A site built mostly from loops, where nonpolar side chains lie among charges and backbone polar groups, poses an awkward chemical problem: a binder must cover the greasy parts without stranding polar atoms away from water. The target here is a PH domain-containing protein from Dikarya, and the binder is a 114-residue nanobody. All structures and effects on binding come from a model's assessment of the interface, and none is measured.

Target sequence: MRFNALIRTHHITSRKKVGALKRAADTHSCWVLLRSGGCPGIMYVEGSTQDDVGSWVDVVRRLRYKDFQLVARPGPFVKESKNDASRDTADRPGLSEVDSVKEFGNIMEQKGIWGWWRKGMGYAGE

Starting nanobody: QVQLQESGGGLVQAGGSLRLSCAASGSISNIEGMGWYRQAPGKQREFVAISADGKEYYAGSVKGRFTISRDNAKNTVYLQMNSLEPEDTAVYYCNVITGTLQYWGQGTQVTVSA

Computed backbone of the complex, before any changes:
Amino acid sequence: MRFNALIRTHHITSRKKVGALKRAADTHSCWVLLRSGGCPGIMYVEGSTQDDVGSWVDVVRRLRYKDFQLVARPGPFVKESKNDASRDTADRPGLSEVDSVKEFGNIMEQKGIWGWWRKGMGYAGE
Amino acid sequence: QVQLQESGGGLVQAGGSLRLSCAASGSISNIEGMGWYRQAPGKQREFVAISADGKEYYAGSVKGRFTISRDNAKNTVYLQMNSLEPEDTAVYYCNVITGTLQYWGQGTQVTVSA
């Protein structure tokens, strides 16, 4: 069972803060994806325990990003579809960056969590 | 189609205990996980505990106080809640995962008074 969380901010541009987040990903054994360089800033974190994910989220809180919102609280990773291509293996700890919301969303779709991601971001119109 | 029947909620004083139950029935062929979420007024629904893959997983805020258990023969999950605090006051929802589908109960109220 894996766990994840989703965070939105105004934007993610401080290289010092990103460095701290990368070190925290290693410390807490999390895989992290950032949408950086533009608005909104988006952070996805995944780990093998709720505590690891929560600890990484706590590091983000202490860095005090503008307009920080925990839009999906640490909880179970639940794959929504069997458009399975292949991502059966857990990602190893670390931090990656993308510069577009579209690419971020493509990665969420490949993980099978498209609906969860859109609901957290507020993109799923009711 | 899956029906979930929750029970065991109620009012209790801080330090007390409650035990929640949730039985799944209907067209169930592969339960991968059974667990609990909760939602306090004005807050987002949050994870509490899940039994999946032969393991038990807990939110940090309840670890050591809550115990999840599962009876696979009855398709029933239990949550033993000890050392309850007012911050545990919420509607508790049963959650069942079958393949790519999730099912949710109607919720049972747990109220912990000071």
């Amino acid at each position: 069972m894996r766990f994840n969380a989703l965070i939105r901010t105004h934007h993610i541009t401080s290289r010092k803060k990103v460095g701290a987040l990368k070190r925290a990903a290693d410390t807490h054994s999390c895989w992290v994806l950032l949408r950086s360089g533009g608005c909104p800033g988006i952070m996805y974190v995944e780990g093998s325990t709720q505590d690891d994910v929560g600890s990484w989220v706590d590091v983000v809180r202490r860095l005090r990003y503008k307009d920080f919102q925990l839009v999906a609280r640490p909880g179970p990773f639940v794959k929504e579809s069997k458009n399975d291509a292949s991502r059966d293996t857990a990602d190893r700890p670390g931090l990656s960056e993308v510069d577009s919301v579209k690419e971020f969303g493509n990665i969420m779709e490949q993980k099978g969590i498209w609906g969860w991601w859109r609901k957290g971001m507020g993109y799923a119109g009711e | 189609q899956v029906q979930l029947q929750e029970s065991g909620g109620g009012l209790v004083q801080a330090g007390g205990s409650l035990r929640l139950s949730c039985a799944a029935s209907g067209s169930i062929s592969n339960i991968e996980g059974m667990g609990w979420y909760r939602q306090a007024p004005g807050k987002q629904r949050e994870f509490v505990a899940i039994s999946a893959d032969g393991k038990e997983y807990y939110a940090g805020s309840v670890k050591g106080r809550f115990t999840i258990s599962r009876d696979n023969a009855k398709n029933t999950v239990y949550l033993q809640m000890n050392s309850l605090e007012p911050e545990d006051t919420a509607v508790y929802y049963c959650n069942v995962i079958t393949g790519t589908l999730q099912y949710w109960g109607q919720g049972t109220q747990v109220t912990v008074s000071a």

Residues are numbered sequentially along each chain, not by an antibody scheme. Each mutant is made from the running best and compared with it. The starting design has no reliable placement on the target, so its residues have no assignable contacts.

The first mutant carries Q102I, exchanging an amide in the nanobody's CDR3 loop for a branched hydrocarbon. It is predicted to bind worse. The complex stays unresolved, leaving no contacts to explain why.

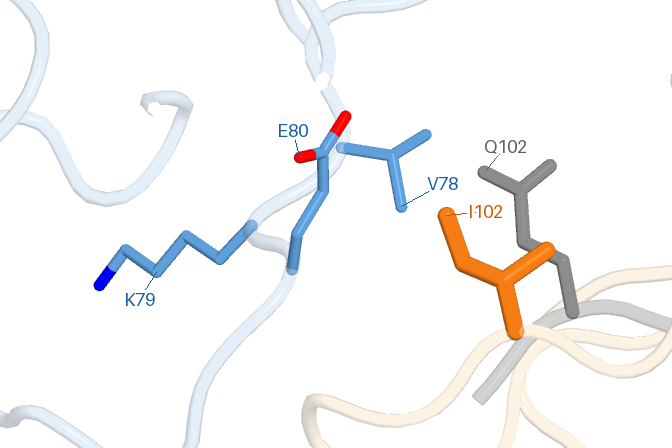
Q102I is shown with the old side chain in gray, the new one in orange and target residues V78, K79 and E80 in blue. In every panel, a dashed line is a polar contact in that particular model; only those that persist from model to model count as bonds in the text.

G99R puts a long, positively charged side chain on a CDR3 glycine with no known partner. This swap is expected to hurt, and no dependable binding mode emerges.

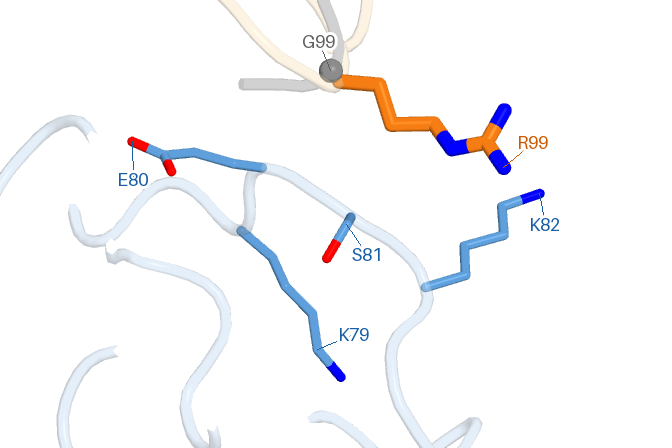
G99R beside target K79, E80, S81 and K82, with the old binder overlaid on the new pose.

The next mutant combines A52G in CDR2 with G99T and T100R in CDR3, trimming one loop and adding bulk and charge to the other. It comes out behind in the prediction. Its placement is uncertain, and the swaps cannot be judged separately.

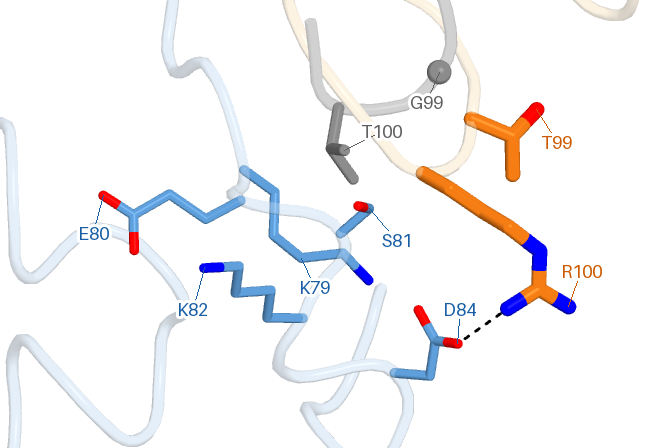
T100R and G99T with target K79, E80, S81, K82 and D84.

I50L and Y58D reshape an aliphatic side chain and replace a ring with an acid in CDR2, while T100P constrains the CDR3 backbone. Together they are predicted to weaken binding, again without an interface definite enough to interpret.

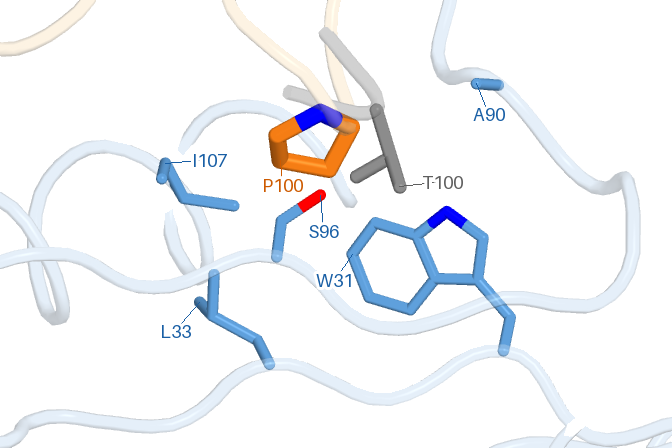
T100P with target W31, L33, A90, S96 and I107, the old binder overlaid on the new pose.

Q102K gives the CDR3 glutamine position a positive charge. The swap is predicted to be harmful and leaves the docking unsettled, so the starting design remains the running best.

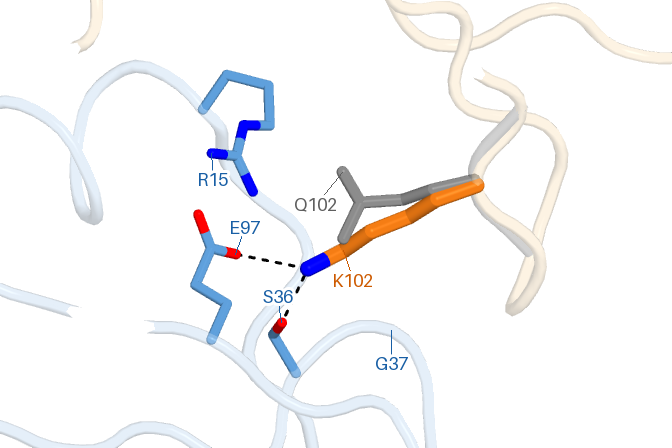
Q102K with target R15, S36, G37 and E97, the old binder overlaid on the new pose.

L101G removes the side chain of a CDR3 leucine that has no assigned contacts. This mutant is predicted to bind better and becomes the running best. The nanobody now has a definable position on the target, although G101 itself makes no consistent contact. The benefit may be indirect, with glycine relieving crowding or allowing a backbone shape that leucine disfavors.

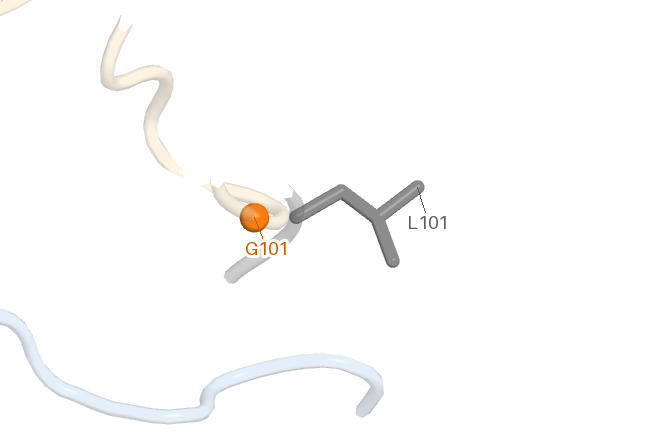
L101G, with no target residue near enough to be drawn.

Y57N replaces a CDR2 tyrosine that rests against target M1 and F3 with a small amide. It is predicted to strengthen binding greatly and is carried forward. N57 lies against target F3 and Q50 and hydrogen-bonds to the Q50 backbone. Target F3 also changes partners, gaining binder I50 and losing binder F47. The shorter side chain probably lets CDR2 settle differently around F3 while adding a directional polar anchor.

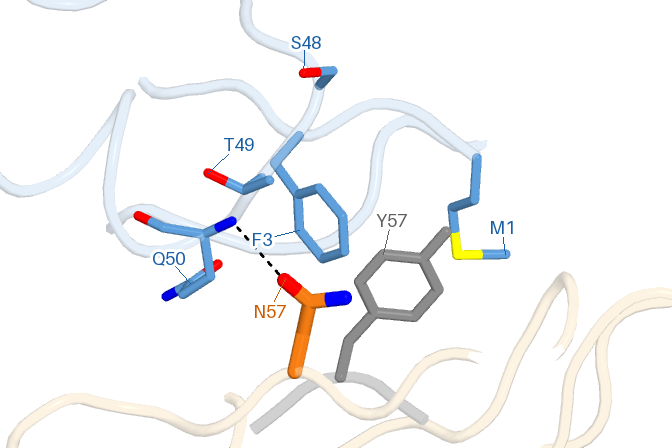
Y57N among target M1, F3, S48, T49 and Q50.

I50G, Y58Q and I97L are tried together. In the running best, I50 sits against target F3 and P76, Y58 grazes target Q50, and I97 in CDR3 meets target V78. The mutant comes out far behind in the prediction and loses its defined placement. Lost nonpolar packing is a plausible cause, but this mutant does not single out any one swap.

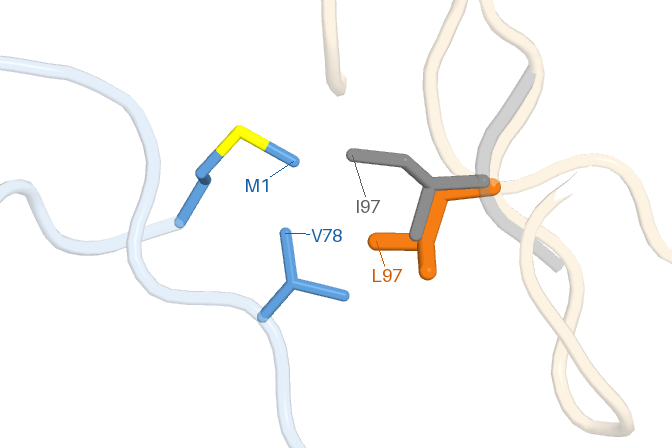
I97L near target M1 and V78, with the mutant superimposed on the earlier design's pose.

G99L adds a bulky hydrocarbon where the CDR3 glycine only brushes target K82. It is expected to hurt considerably. L99 finds no lasting partner on the target, so the contacts say little about the loss; the loop may need glycine's small size or flexibility.

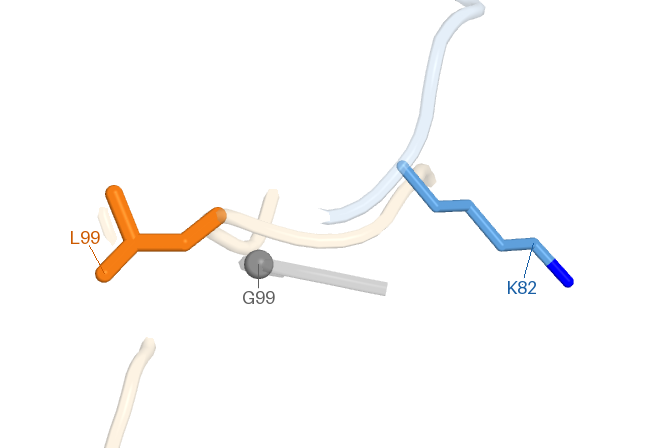
G99L beside target K82.

T100Y places an aromatic ring at a CDR3 position whose threonine has no persistent target contact. The swap is predicted to be harmless but brings no clear gain, and the running best is unchanged. Y100 leans on target K82. A ring can suit the hydrocarbon stem of lysine, but this contact alone appears to add little.

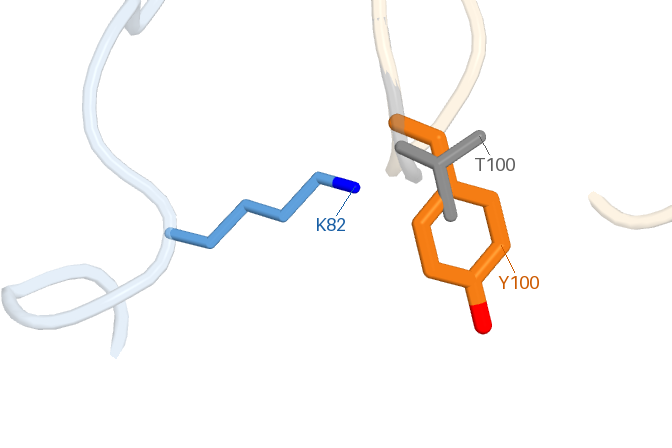
T100Y beside target K82.

The next mutant joins T100Y to I50V and A52G in CDR2. Beforehand, I50 touches target F3 and P76, A52 rests on target M1, and T100 has no regular partner. The combination comes out ahead in the prediction, and all three swaps enter the running best. V50 keeps target F3 and P76 and adds M1, which G52 now only skims. Y100 meets target K82, and binder G101 gains a backbone-to-backbone hydrogen bond with target K79. Because T100Y alone is about neutral, the smaller CDR2 residues may permit a closer fit, though the swaps could also depend on one another.

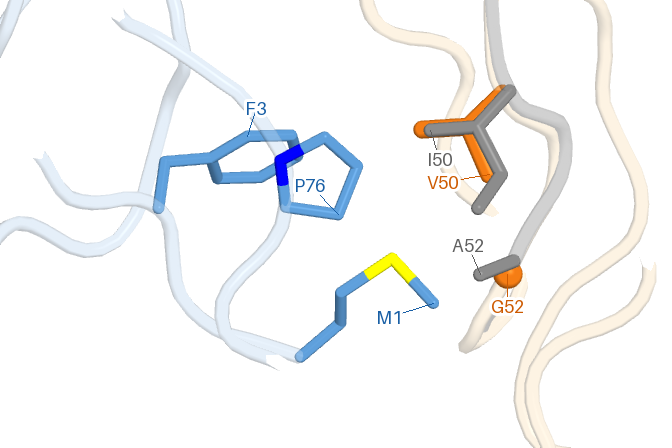
I50V and A52G with target M1, F3 and P76.

N57Y restores tyrosine where asparagine contacts target F3 and Q50 and bonds to the Q50 backbone. The mutant is predicted to bind far worse. It no longer docks reliably, which supports the idea that a compact hydrogen-bonding group fits here better than a large ring.

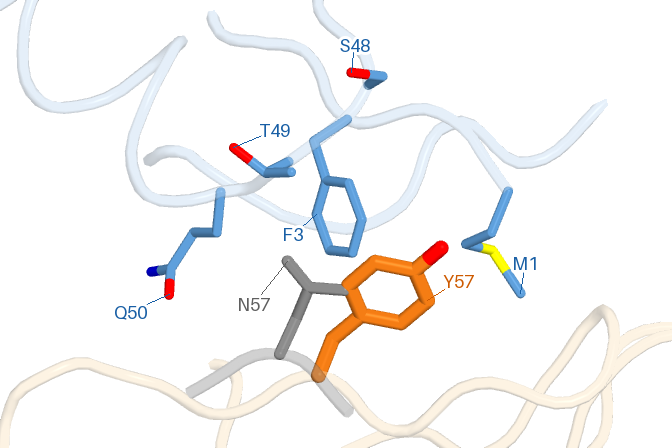
N57Y among target M1, F3, S48, T49 and Q50.

I97L, now on its own, alters the CDR3 isoleucine lying against target P76 and V78. It is predicted to weaken binding sharply, and no trustworthy arrangement remains. Leucine has the same size and similar hydrophobicity but branches farther from the backbone, so shape seems to matter here.

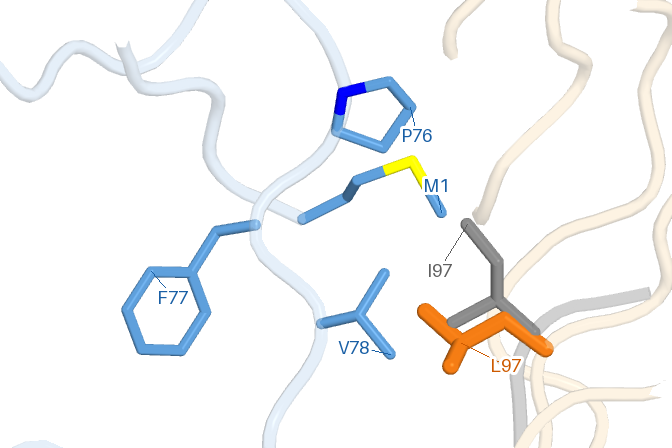
I97L with target M1, P76, F77 and V78, the mutant superimposed on the earlier design's pose.

N57D, G99P and G101E arrive together. They alter the asparagine that engages target F3 and Q50, a glycine that brushes target K79, and the glycine bonded to the K79 backbone. The set is predicted to be very harmful, and the interface becomes indeterminate. A charged aspartate side chain cannot donate a hydrogen bond as asparagine can, and both glycine swaps restrict CDR3; any of these could contribute.

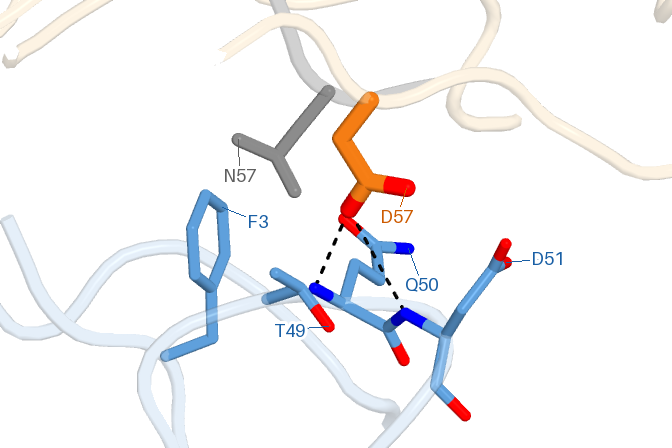
N57D with target F3, T49, Q50 and D51.

Another mutant combines N57I, Y58N and G99Q. N57 holds target F3 and Q50, whereas Y58 lightly touches target Q50 and D51, and G99 just reaches target K79. It falls far behind in the prediction, with no settled binding mode. Removing the amide at position 57 is a possible cause, though the accompanying swaps prevent a firm assignment.

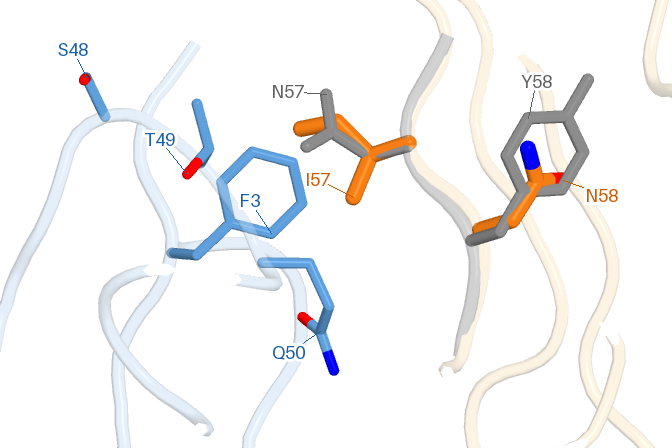
N57I and Y58N with target F3, S48, T49 and Q50, the mutant superimposed on the earlier design's pose.

I97K substitutes a flexible, charged chain for the isoleucine that covers target P76 and V78. This is expected to hurt badly, and the nanobody cannot be placed with confidence. A charge is poorly suited to that nonpolar patch, but since leucine also fares badly, losing isoleucine's shape may be reason enough.

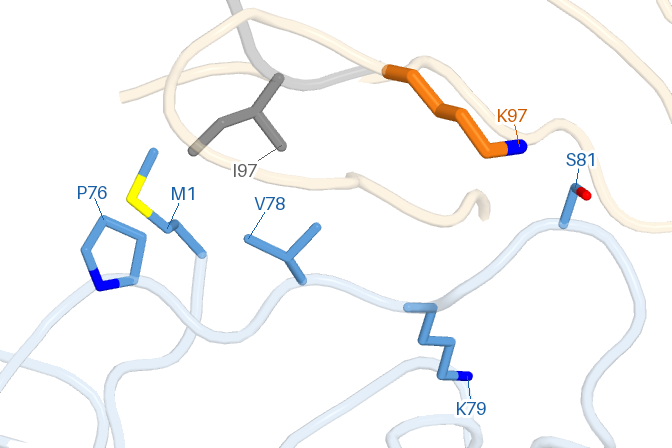
I97K with target M1, P76, V78, K79 and S81.

Q102L makes the CDR3 residue resting on target V78 more hydrophobic. The mutant is predicted to bind much worse and has no well-defined interface. Leucine would seem a natural partner for valine, so the earlier contact does not explain the result.

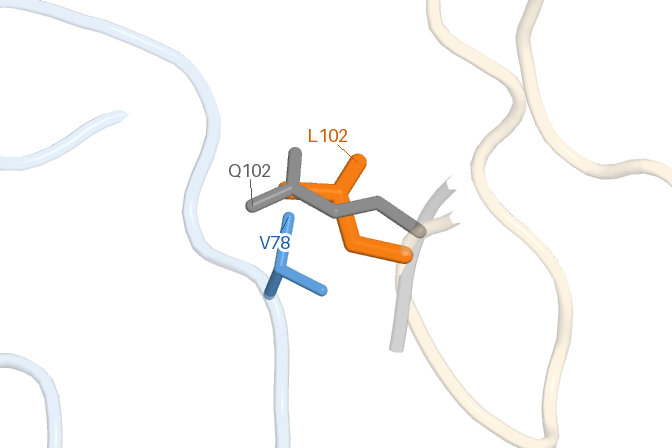
Q102L beside target V78.

N57P puts proline in place of the asparagine nestled against target F3 and Q50. The swap is predicted to be strongly harmful, leaving the docking uncertain. Proline has no side-chain group to bond with the Q50 backbone and may also distort CDR2.

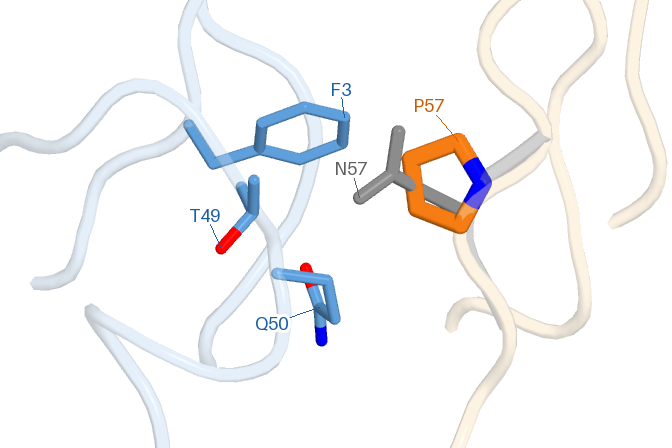
N57P with target F3, T49 and Q50, the mutant superimposed on the earlier design's pose.

N57Y, G99T and Y100A together change the anchor at target F3 and Q50, the glycine grazing target K79, and the ring on target K82. They are predicted to weaken binding greatly, and no credible placement survives. N57Y causes a large predicted loss by itself and could account for this one, so the roles of the other swaps stay unknown.

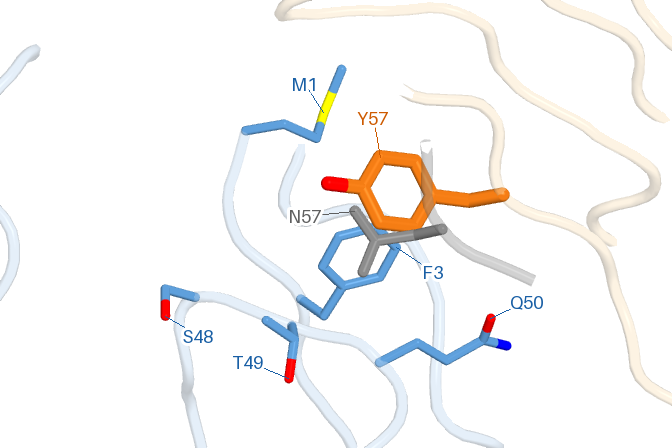
N57Y with target M1, F3, S48, T49 and Q50.

The best design overall carries I50V, A52G, Y57N, T100Y and L101G. It is predicted to bind far better than the starting nanobody, and its modelled interface is well defined.

Final sequence: QVQLQESGGGLVQAGGSLRLSCAASGSISNIEGMGWYRQAPGKQREFVAVSGDGKENYAGSVKGRFTISRDNAKNTVYLQMNSLEPEDTAVYYCNVITGYGQYWGQGTQVTVSA

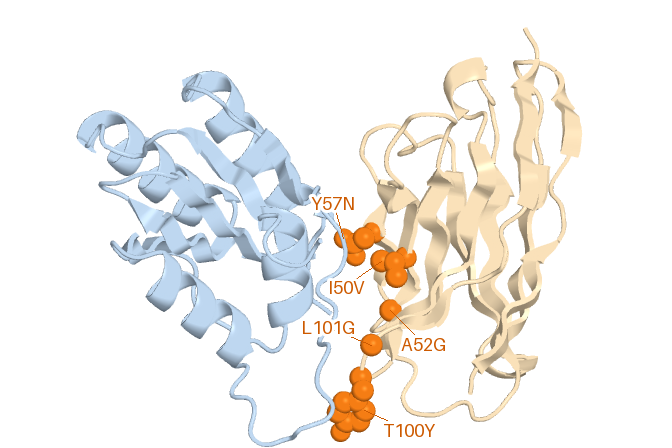
The whole final complex, with the target in pale blue, the binder in pale orange and side chains that differ from the start as orange spheres.

The predictions favor a binder that covers this target's nonpolar residues with closely fitting aliphatic side chains and hydrogen-bonds to the nearby backbone. Binder V50 covers target M1, F3 and P76, with a small residue at binder position 52, and I97 covers target P76 and V78. The clearest preference is for asparagine at binder position 57, bonded to the backbone of target Q50. Binder D53 and G101 bond to the backbones of target M1 and K79, respectively, and glutamine is favored at position 102, against target V78. Binder Y100 on target K82 adds little alone. In the framework, F47 lies on target Q50, G75 and P76, and K63 forms a salt bridge with target D51, although these two positions, like D53, are untested by swaps.

The predictions disfavor tyrosine or proline at binder position 57, leucine or lysine at 97, and bulky replacements for glycine at 99 and 101. They also argue against adding hydrophobicity merely because a nonpolar partner is close, as at position 102. At this site, side-chain shape and access to the target's backbone appear to count for more than added nonpolar bulk.